Client: The target is a DUF5004 domain-containing protein from Flavihumibacter.

Target sequence: MKFINLLTIACGSFLLLSCEPENFGPVIKETTDNNIAALSGTWKITSAKQTDEEASLKNSPYVSSIITNDFPYTEFQLSLESQGGLPTGFATTPGNAPRVIPFASGKWEVDNPEAPSQVAFINGTDTMRAVLGAYPSAFRSSFILKIPRVNAESGKTTMMYEYQFTKQ

Starting minibinder: MLSKEEAVEKLKELLKKKGLKDIDEIIDIAVDVVKKSGNLDEDYVIEILGPAALKFGYDVDFDDEERLIAYELIIVIALNQ

Computed backbone of the complex, before any changes:
Amino acid sequence: MKFINLLTIACGSFLLLSCEPENFGPVIKETTDNNIAALSGTWKITSAKQTDEEASLKNSPYVSSIITNDFPYTEFQLSLESQGGLPTGFATTPGNAPRVIPFASGKWEVDNPEAPSQVAFINGTDTMRAVLGAYPSAFRSSFILKIPRVNAESGKTTMMYEYQFTKQ
Amino acid sequence: MLSKEEAVEKLKELLKKKGLKDIDEIIDIAVDVVKKSGNLDEDYVIEILGPAALKFGYDVDFDDEERLIAYELIIVIALNQ
Repeated sequence: MKFINLLTIACGSFLLLSCEPENFGPVIKETTDNNIAALSGTWKITSAKQTDEEASLKNSPYVSSIITNDFPYTEFQLSLESQGGLPTGFATTPGNAPRVIPFASGKWEVDNPEAPSQVAFINGTDTMRAVLGAYPSAFRSSFILKIPRVNAESGKTTMMYEYQFTKQ
Repeated sequence: MLSKEEAVEKLKELLKKKGLKDIDEIIDIAVDVVKKSGNLDEDYVIEILGPAALKFGYDVDFDDEERLIAYELIIVIALNQ
């Protein structure tokens, strides 16, 4: 047949496509890219910082203040649990630290389990929300919670609190 | 200018209005932190009440007027040693 060039090549190519070995054992990406499993574990605060995100309104040399040692933040412990790549329970042991997560225990949730950028800590009907800071590749050893303090009337952020948690 | 004692009483009234307990301890911690740090920046000083209250499980929430009042009161207390 005068058209063997196109059809024959296509049939051969389709055999290769239909045999793509997607079923090799666990794909490393799936196990290593599960950020919920990486966030699971026991964590302690190792750094606490105030950031004045409204610094353009003030000509202040204190745009950011390290407050790690102003309070015993390093006593604050957080345990995060997961199952099947999804968040389950959390518990806190604050010691004498400010209770940056104000519940002893509850459930935690994220906005996107594949790429978490926001977290919620839930105790009954009460919820505390935080932003997960940059460094998704570092979730194996550390992460940052960013917790805004807002003005009651305007809803405007008056200070951002940044807490670095380090895996124990 | 308020006396230290007057400033303490006004700050207690403000925190009591917010429903806080452990007010004496919260004020003492916040003032001590400000004095030890030497940092008199407005946002730093008023925001130290936040962590101090959080130690006792309270989340204080101020409007702009309350923030300014609390800042001035803490400064009066901290500088009147």

Consultant: All structures and binding outcomes here are computed, and none has been tested experimentally.

Client: Take Leu54Ala+Gly57Asp. The binder's Leu54 rests on the target's Pro98 and hydrogen-bonds to Arg99, backbone to backbone, while Gly57 grazes Arg99. If these were the only edits, would binding remain the same?

Consultant: No, it is predicted to decrease. Asp57 gains a salt bridge to the target's Arg99, but Ala54 keeps only its backbone bond, and the binder's Lys55 loses its hydrogen bonds. Lost Pro98 packing may matter, though neither edit is isolated.

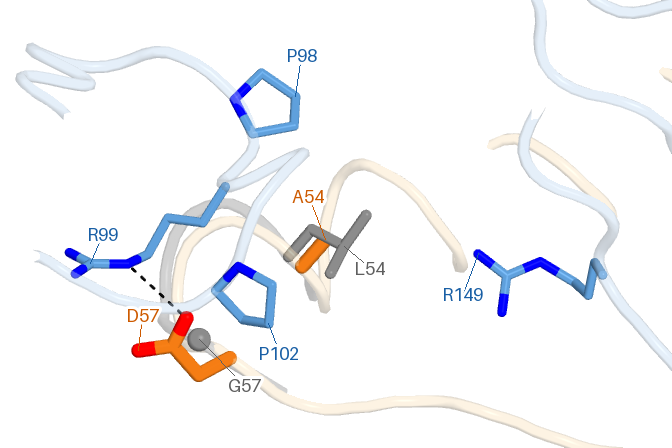
Leu54Ala+Gly57Asp near the target's Pro98 and Arg99, with old side chains gray, new ones orange and target residues blue. The close-ups each come from a single predicted structure, whose polar contacts are dashed; the text counts only contacts that most of the models share.

Client: Say we engineer Asp59Glu, where a loop aspartate forms a salt bridge with the target's Arg149. Gain, loss, or no real change?

Consultant: No real change is predicted. Glu59 makes no steady contact, so that bridge seems dispensable. The starting design remains the running best.

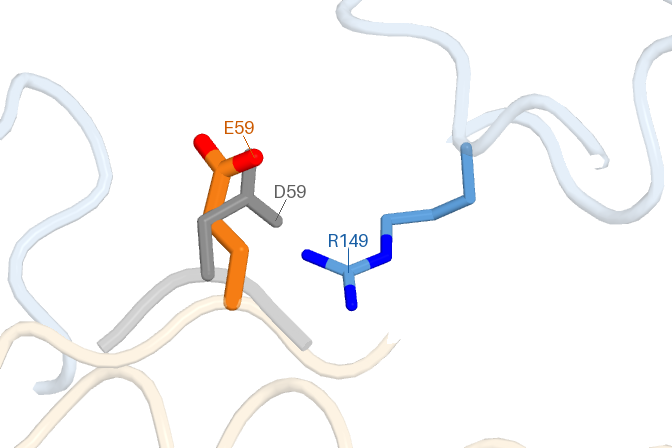
Asp59Glu beside the target's Arg149.

Client: Glu47, in the binder's third helix, lies against the target's Arg149, Met159 and Tyr161, with a salt bridge to Arg149 and hydrogen bonds to Thr158 and Tyr161. How does Glu47Asp change affinity?

Consultant: The predictions say it rises, making this the running best. Asp47 loses Thr158 but keeps the salt bridge, the Met159 and Tyr161 packing, and hydrogen bonding to Tyr161. The shorter acid may fit more easily while supplying the same charge.

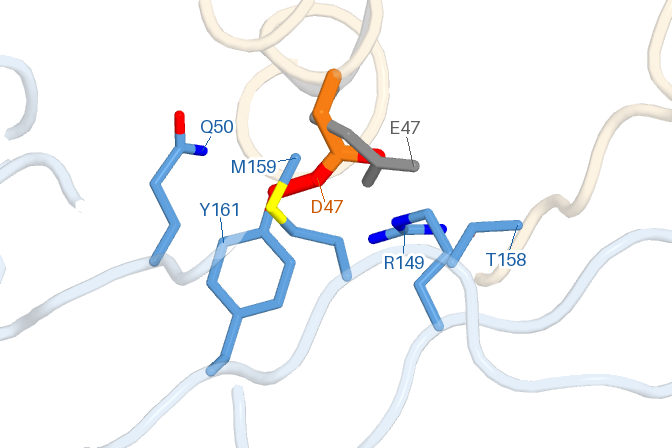
Glu47Asp with the target's Arg149, Thr158, Met159 and Tyr161.

Client: Pro51, in the same helix, nestles against the target's Phe71, Pro98 and Tyr161. If Pro51Asn were the only difference from the running best, would binding remain the same?

Consultant: No, predicted binding falls sharply. Asn51 holds only Phe71, the binder shifts, and its Asp59 and Asp61 lose salt bridges to the target's Arg149. A polar amide probably substitutes poorly for a compact nonpolar ring among other rings.

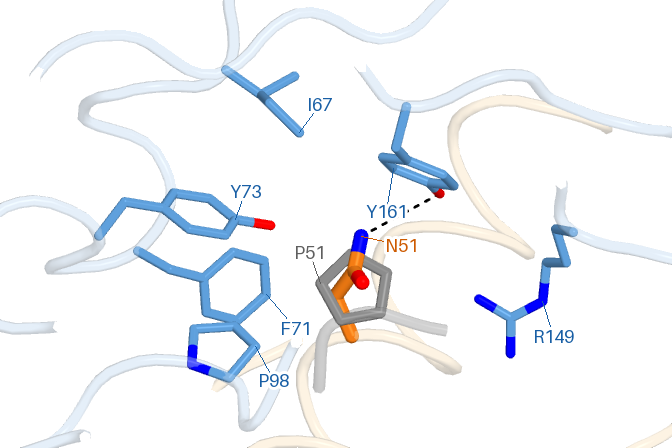
Pro51Asn with the target's Phe71, Pro98 and Tyr161.

Client: Say we engineer Lys18Met+Pro51His. Lys18, in the first helix, just brushes the target's Ala152, and Pro51 has the same ring contacts. Gain, loss, or no real change?

Consultant: A large predicted loss, with no reliable bound arrangement to inspect. Histidine may fit badly where proline sat, but its effect can't be separated from that of Met18.

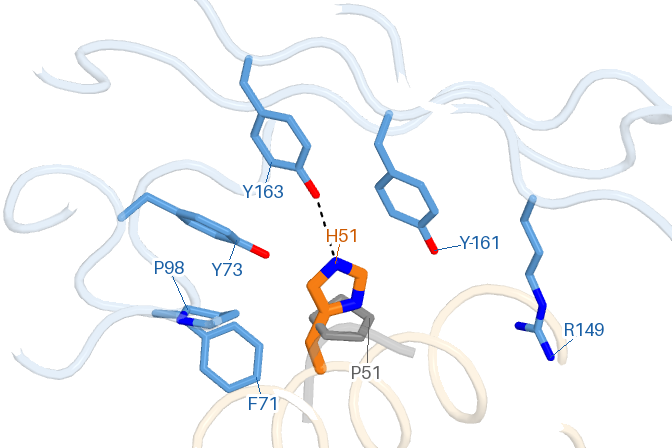
Pro51His near the target's Phe71, Pro98 and Tyr161.

Client: How does Pro51Trp alone, at that same spot, change affinity?

Consultant: It is expected to lower it greatly, and again the binder finds no convincing placement. Tryptophan is largely nonpolar but presumably too bulky, so hydrophobic character alone seems insufficient.

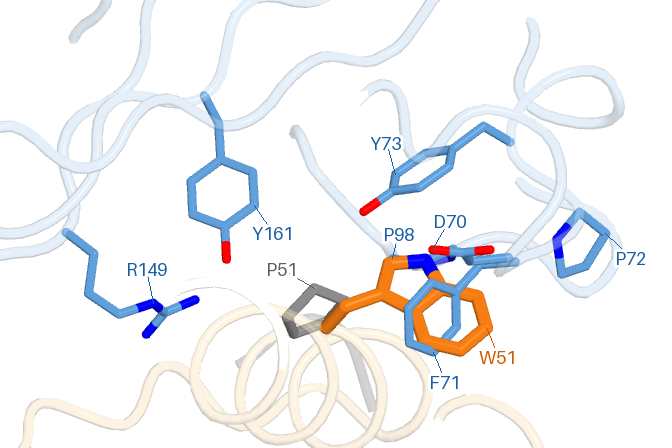
Pro51Trp laid onto the earlier design's pose, by the target's Phe71, Pro98 and Tyr161.

Client: Leu54 still touches the target's Pro98 and bonds to Arg99's backbone. If Leu54Gln were the only difference, would binding remain the same?

Consultant: No, it is predicted to increase, and we carry it forward. Gln54 keeps both contacts. The binder's Asp59 now rests on the target's Arg149, though Asp47 loses its hydrogen bond to Tyr161. Glutamine may cover Pro98 while tolerating water better, but the contacts don't clearly explain the gain.

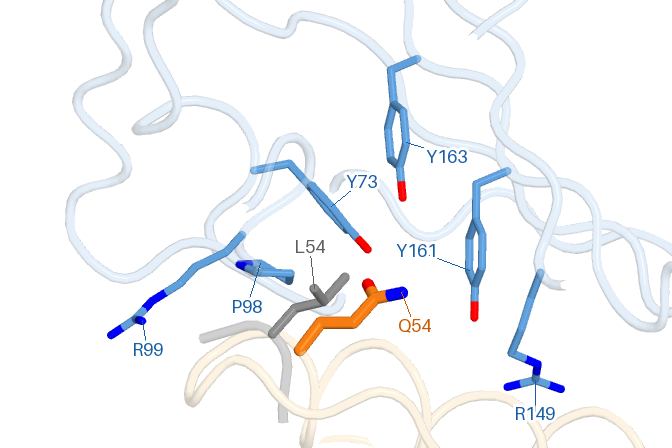
Leu54Gln beside the target's Pro98 and Arg99.

Client: Say we engineer Pro51Asn with Gln54 now present, again replacing the proline that meets the target's Phe71, Pro98 and Tyr161. Gain, loss, or no real change?

Consultant: A large loss in the predictions. Asn51 keeps Phe71 and adds a hydrogen bond to the target's Arg149, but gives up Pro98 and Tyr161. The polar bond apparently can't replace that packing.

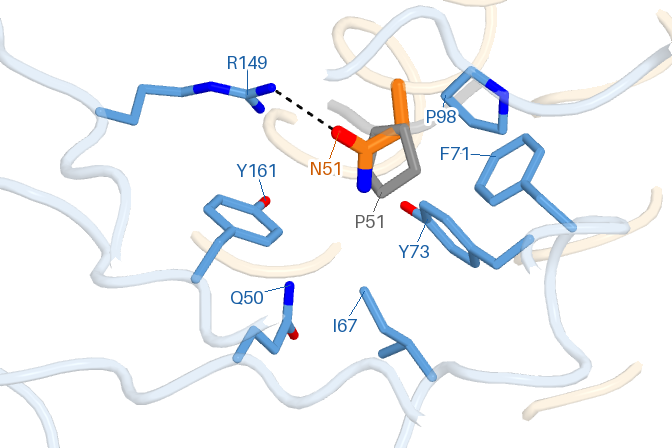
Pro51Asn with the target's Phe71, Pro98, Arg149 and Tyr161.

Client: Gln81 ends the binder and has no lasting target contact. How does Gln81Ser change affinity?

Consultant: It probably leaves it unchanged, going by the predictions. Ser81 also stays clear of the target, and the running best keeps Gln81.

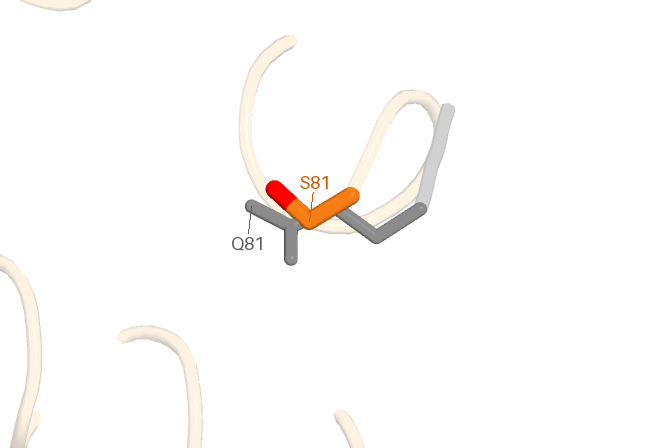
Gln81Ser, with no target residue close enough to draw.

Client: In the running best, neither the loop's Asp63 nor the fourth helix's Ile69 steadily touches the target. If Asp63Thr+Ile69Leu were the only difference, would binding remain the same?

Consultant: No, modelled binding increases, and both edits are kept. Thr63 rests on the target's Glu153, while Leu69 stays off the interface. The binder shifts, bringing its Asp43 against the target's Asp52 and Val63, and its Tyr44 against Ile67. Removing a negative charge near Glu153 plausibly helps, but neither edit can take sole credit.

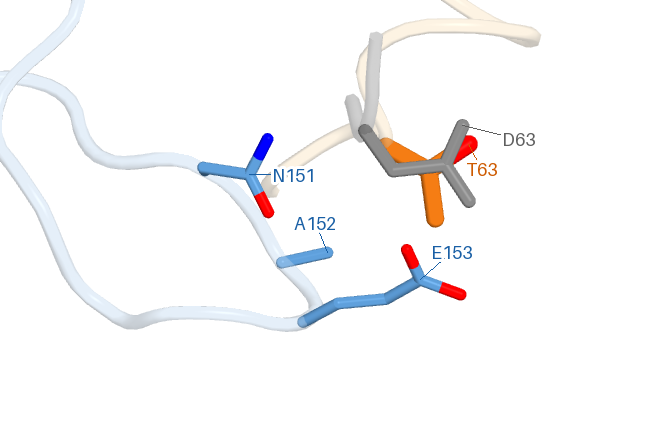
Asp63Thr by the target's Asn151, Ala152 and Glu153, with the old binder laid onto the new pose.

Client: Say we engineer Asp61Phe. This loop aspartate lies against the target's Val150 and Ala152. Gain, loss, or no real change?

Consultant: A predicted loss. Phe61 meets the target's Asn151 and Thr158 instead, and the binder moves, undoing the packing its Asp43 and Tyr44 just gained. The ring may be too large for the original spot.

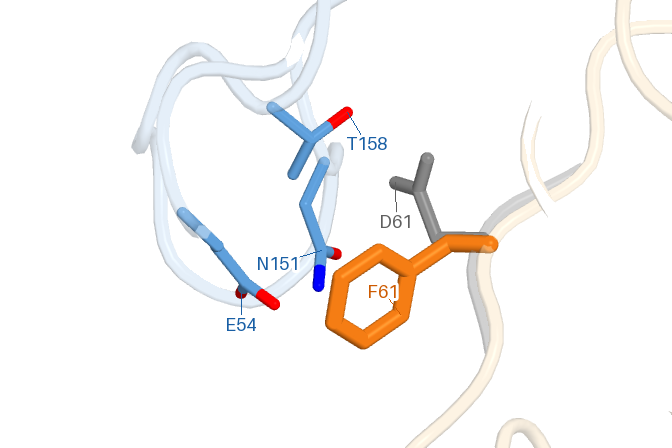
Asp61Phe near the target's Glu54, Asn151 and Thr158, with the old binder laid onto the new pose.

Client: Ile46, in the third helix, only skims the target's Met159. How does Ile46Thr change affinity?

Consultant: It lowers it, in the predictions. Thr46 has no steady contact, and the binder's Asp43, Tyr44 and Asp47 lose packing on the target's Val63, Asp70 and Arg149, respectively. Isoleucine may help seat this helix despite its light touch.

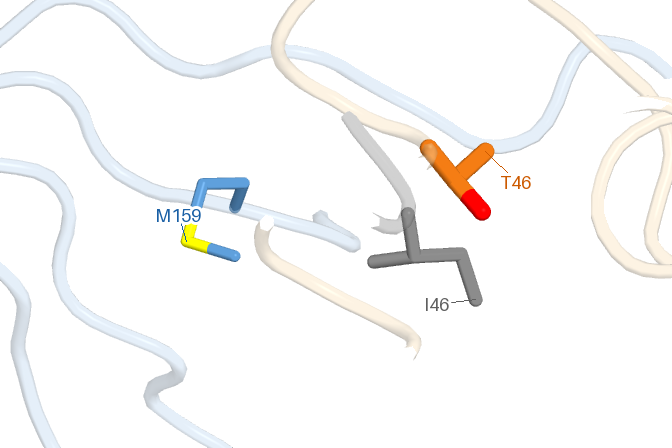
Ile46Thr near the target's Met159.

Client: Ile48 leans on the target's Phe71. If Ile48Val were the only difference, would binding remain the same?

Consultant: No, it is expected to decrease. Val48 still reaches Phe71, but the binder's Asp47 and Lys55 lose packing on the target's Arg149 and Pro98. Isoleucine's extra carbon probably makes a snugger fit.

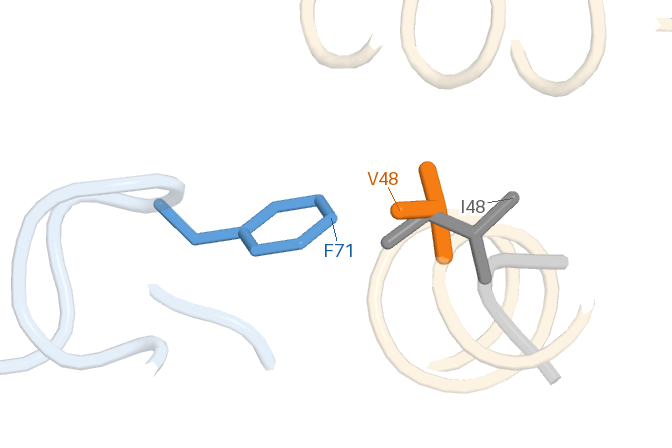
Ile48Val against the target's Phe71.

Client: Say we engineer Pro51Ala+Phe62Tyr. Pro51 meets the target's Phe71, Pro98 and Tyr161, and the loop's Phe62 hydrogen-bonds to the target's Ala152, backbone to backbone. Gain, loss, or no real change?

Consultant: A large computed loss. Tyr62 keeps the backbone bond, but Ala51 no longer reaches Tyr161, and the binder's Asp47 loses its salt bridge to the target's Arg149. Given the other results at position 51, I suspect alanine underfills the site, though Tyr62 could contribute.

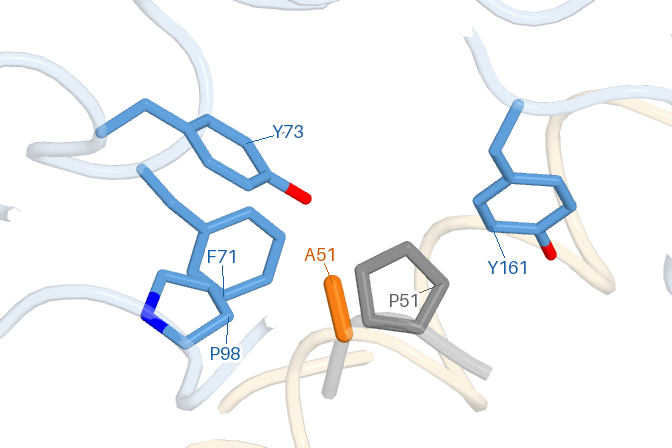
Pro51Ala with the target's Phe71, Pro98 and Tyr161.

Client: Asp47 now touches the target's Met159, forms a salt bridge with Arg149 and hydrogen-bonds to Tyr161. How does Asp47Glu change affinity?

Consultant: Predicted affinity drops. Glu47 makes similar contacts, but the binder's Asp43 loses the target's Val63. This agrees with the earlier step in the opposite direction, suggesting that length matters as well as charge.

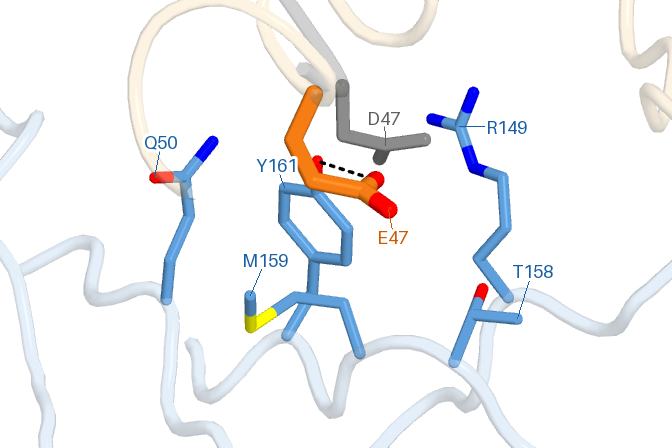
Asp47Glu with the target's Arg149, Met159 and Tyr161.

Client: The binder's Asp43 lies against the target's Val63 and like-charged Asp52, while the binder's Ala52 grazes the target's Phe71. If Asp43Ser+Ala52Leu were the only difference, would binding remain the same?

Consultant: No, it falls steeply in the predictions. Ser43 sheds the charge conflict but makes no steady contact. Leu52 presses on Phe71, the binder shifts, and its Ile29 loses Phe71 while its Tyr44 loses the target's Ile67 and the hydrogen bond to Asp70. Crowding is plausible, but either edit could be responsible.

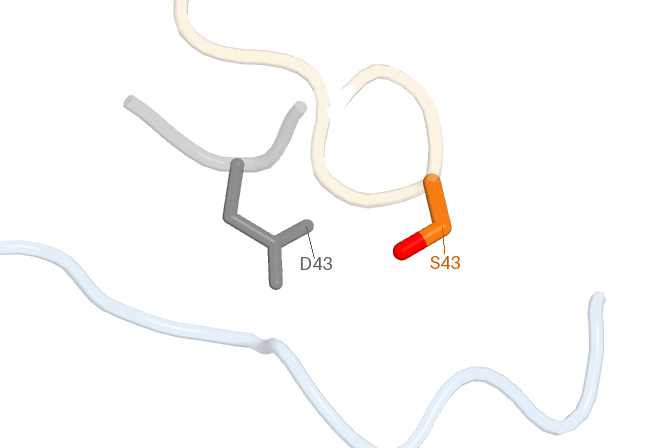
Asp43Ser, with the old binder laid onto the new pose and no target residue close enough to draw.

Client: Say we engineer Asp61Gln, where aspartate touches the target's Val150 and Ala152. Gain, loss, or no real change?

Consultant: No real change is expected, so Asp61 stays. Gln61 keeps both contacts, suggesting that charge is optional here. The binder's Asp59 loses its bridge to the target's Arg149, again without apparent cost.

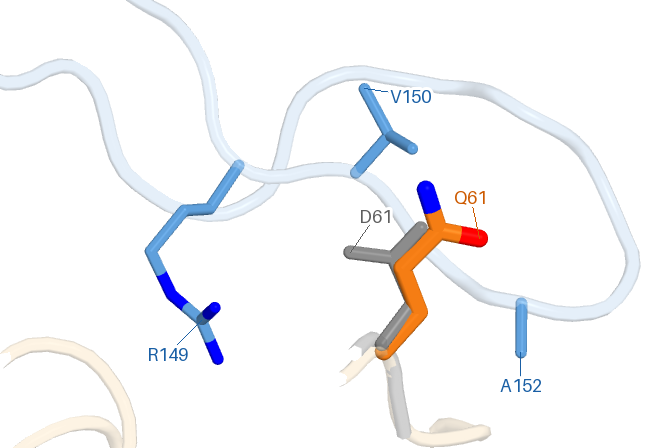
Asp61Gln with the target's Arg149, Val150 and Ala152.

Client: How does Ala52Val alone change affinity, given the alanine's faint contact with the target's Phe71?

Consultant: It lowers predicted affinity greatly. Val52 packs against Phe71, but the binder shifts and its Ile29 loses that ring, as happened with Leu52. Extra bulk here probably displaces the surrounding contacts.

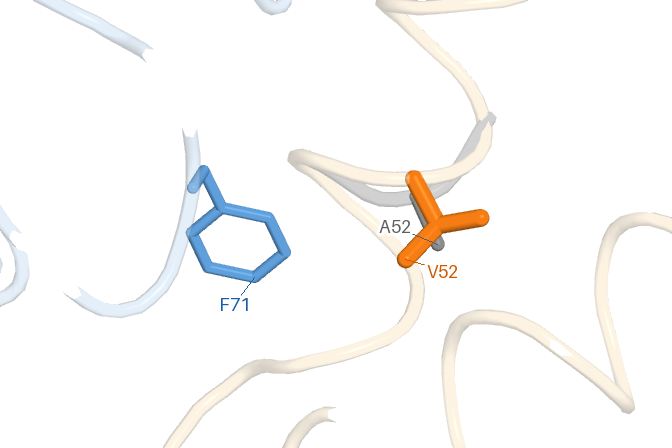
Ala52Val beside the target's Phe71.

Client: Which design is best overall?

Consultant: The one carrying Glu47Asp+Leu54Gln+Asp63Thr+Ile69Leu. It is predicted to bind far better than the start, with a confidently modelled interface.

Final sequence: MLSKEEAVEKLKELLKKKGLKDIDEIIDIAVDVVKKSGNLDEDYVIDILGPAAQKFGYDVDFTDEERLLAYELIIVIALNQ

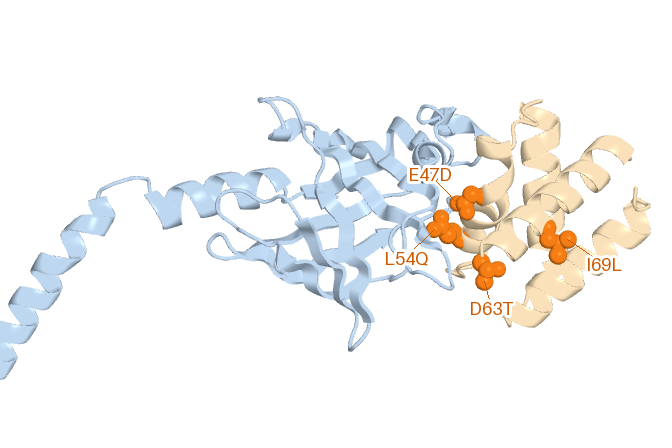
The final complex, with the target pale blue, the binder pale orange and side chains that differ from the start as orange spheres.

Client: What does this target want from a binder?

Consultant: The predictions favor closely fitted nonpolar side chains around the target's Phe71. The binder's Pro51 bridges that ring, Pro98 and Tyr161, supported at Phe71 by the binder's Ile29, Val33, Ile48 and Lys55. Keep isoleucine at binder positions 46 and 48, and a small alanine at 52.

Around this core, they favor a short acid at binder position 47, facing the target's Arg149 and Tyr161, and glutamine at 54, over the target's Pro98. Neutral Thr63 beside the target's Glu153 is favored in combination with Leu69. The binder's Tyr44 bond to the target's Asp70 and the backbone bonds from its Val60 and Phe62 to Arg149 and Ala152 also hold the modelled interface.

Binder positions 59 and 81 look forgiving, and 61 accepts glutamine. Avoid replacing Pro51, enlarging Ala52 or putting phenylalanine at 61, since a new contact at the expense of the central fit tends to lower predicted binding.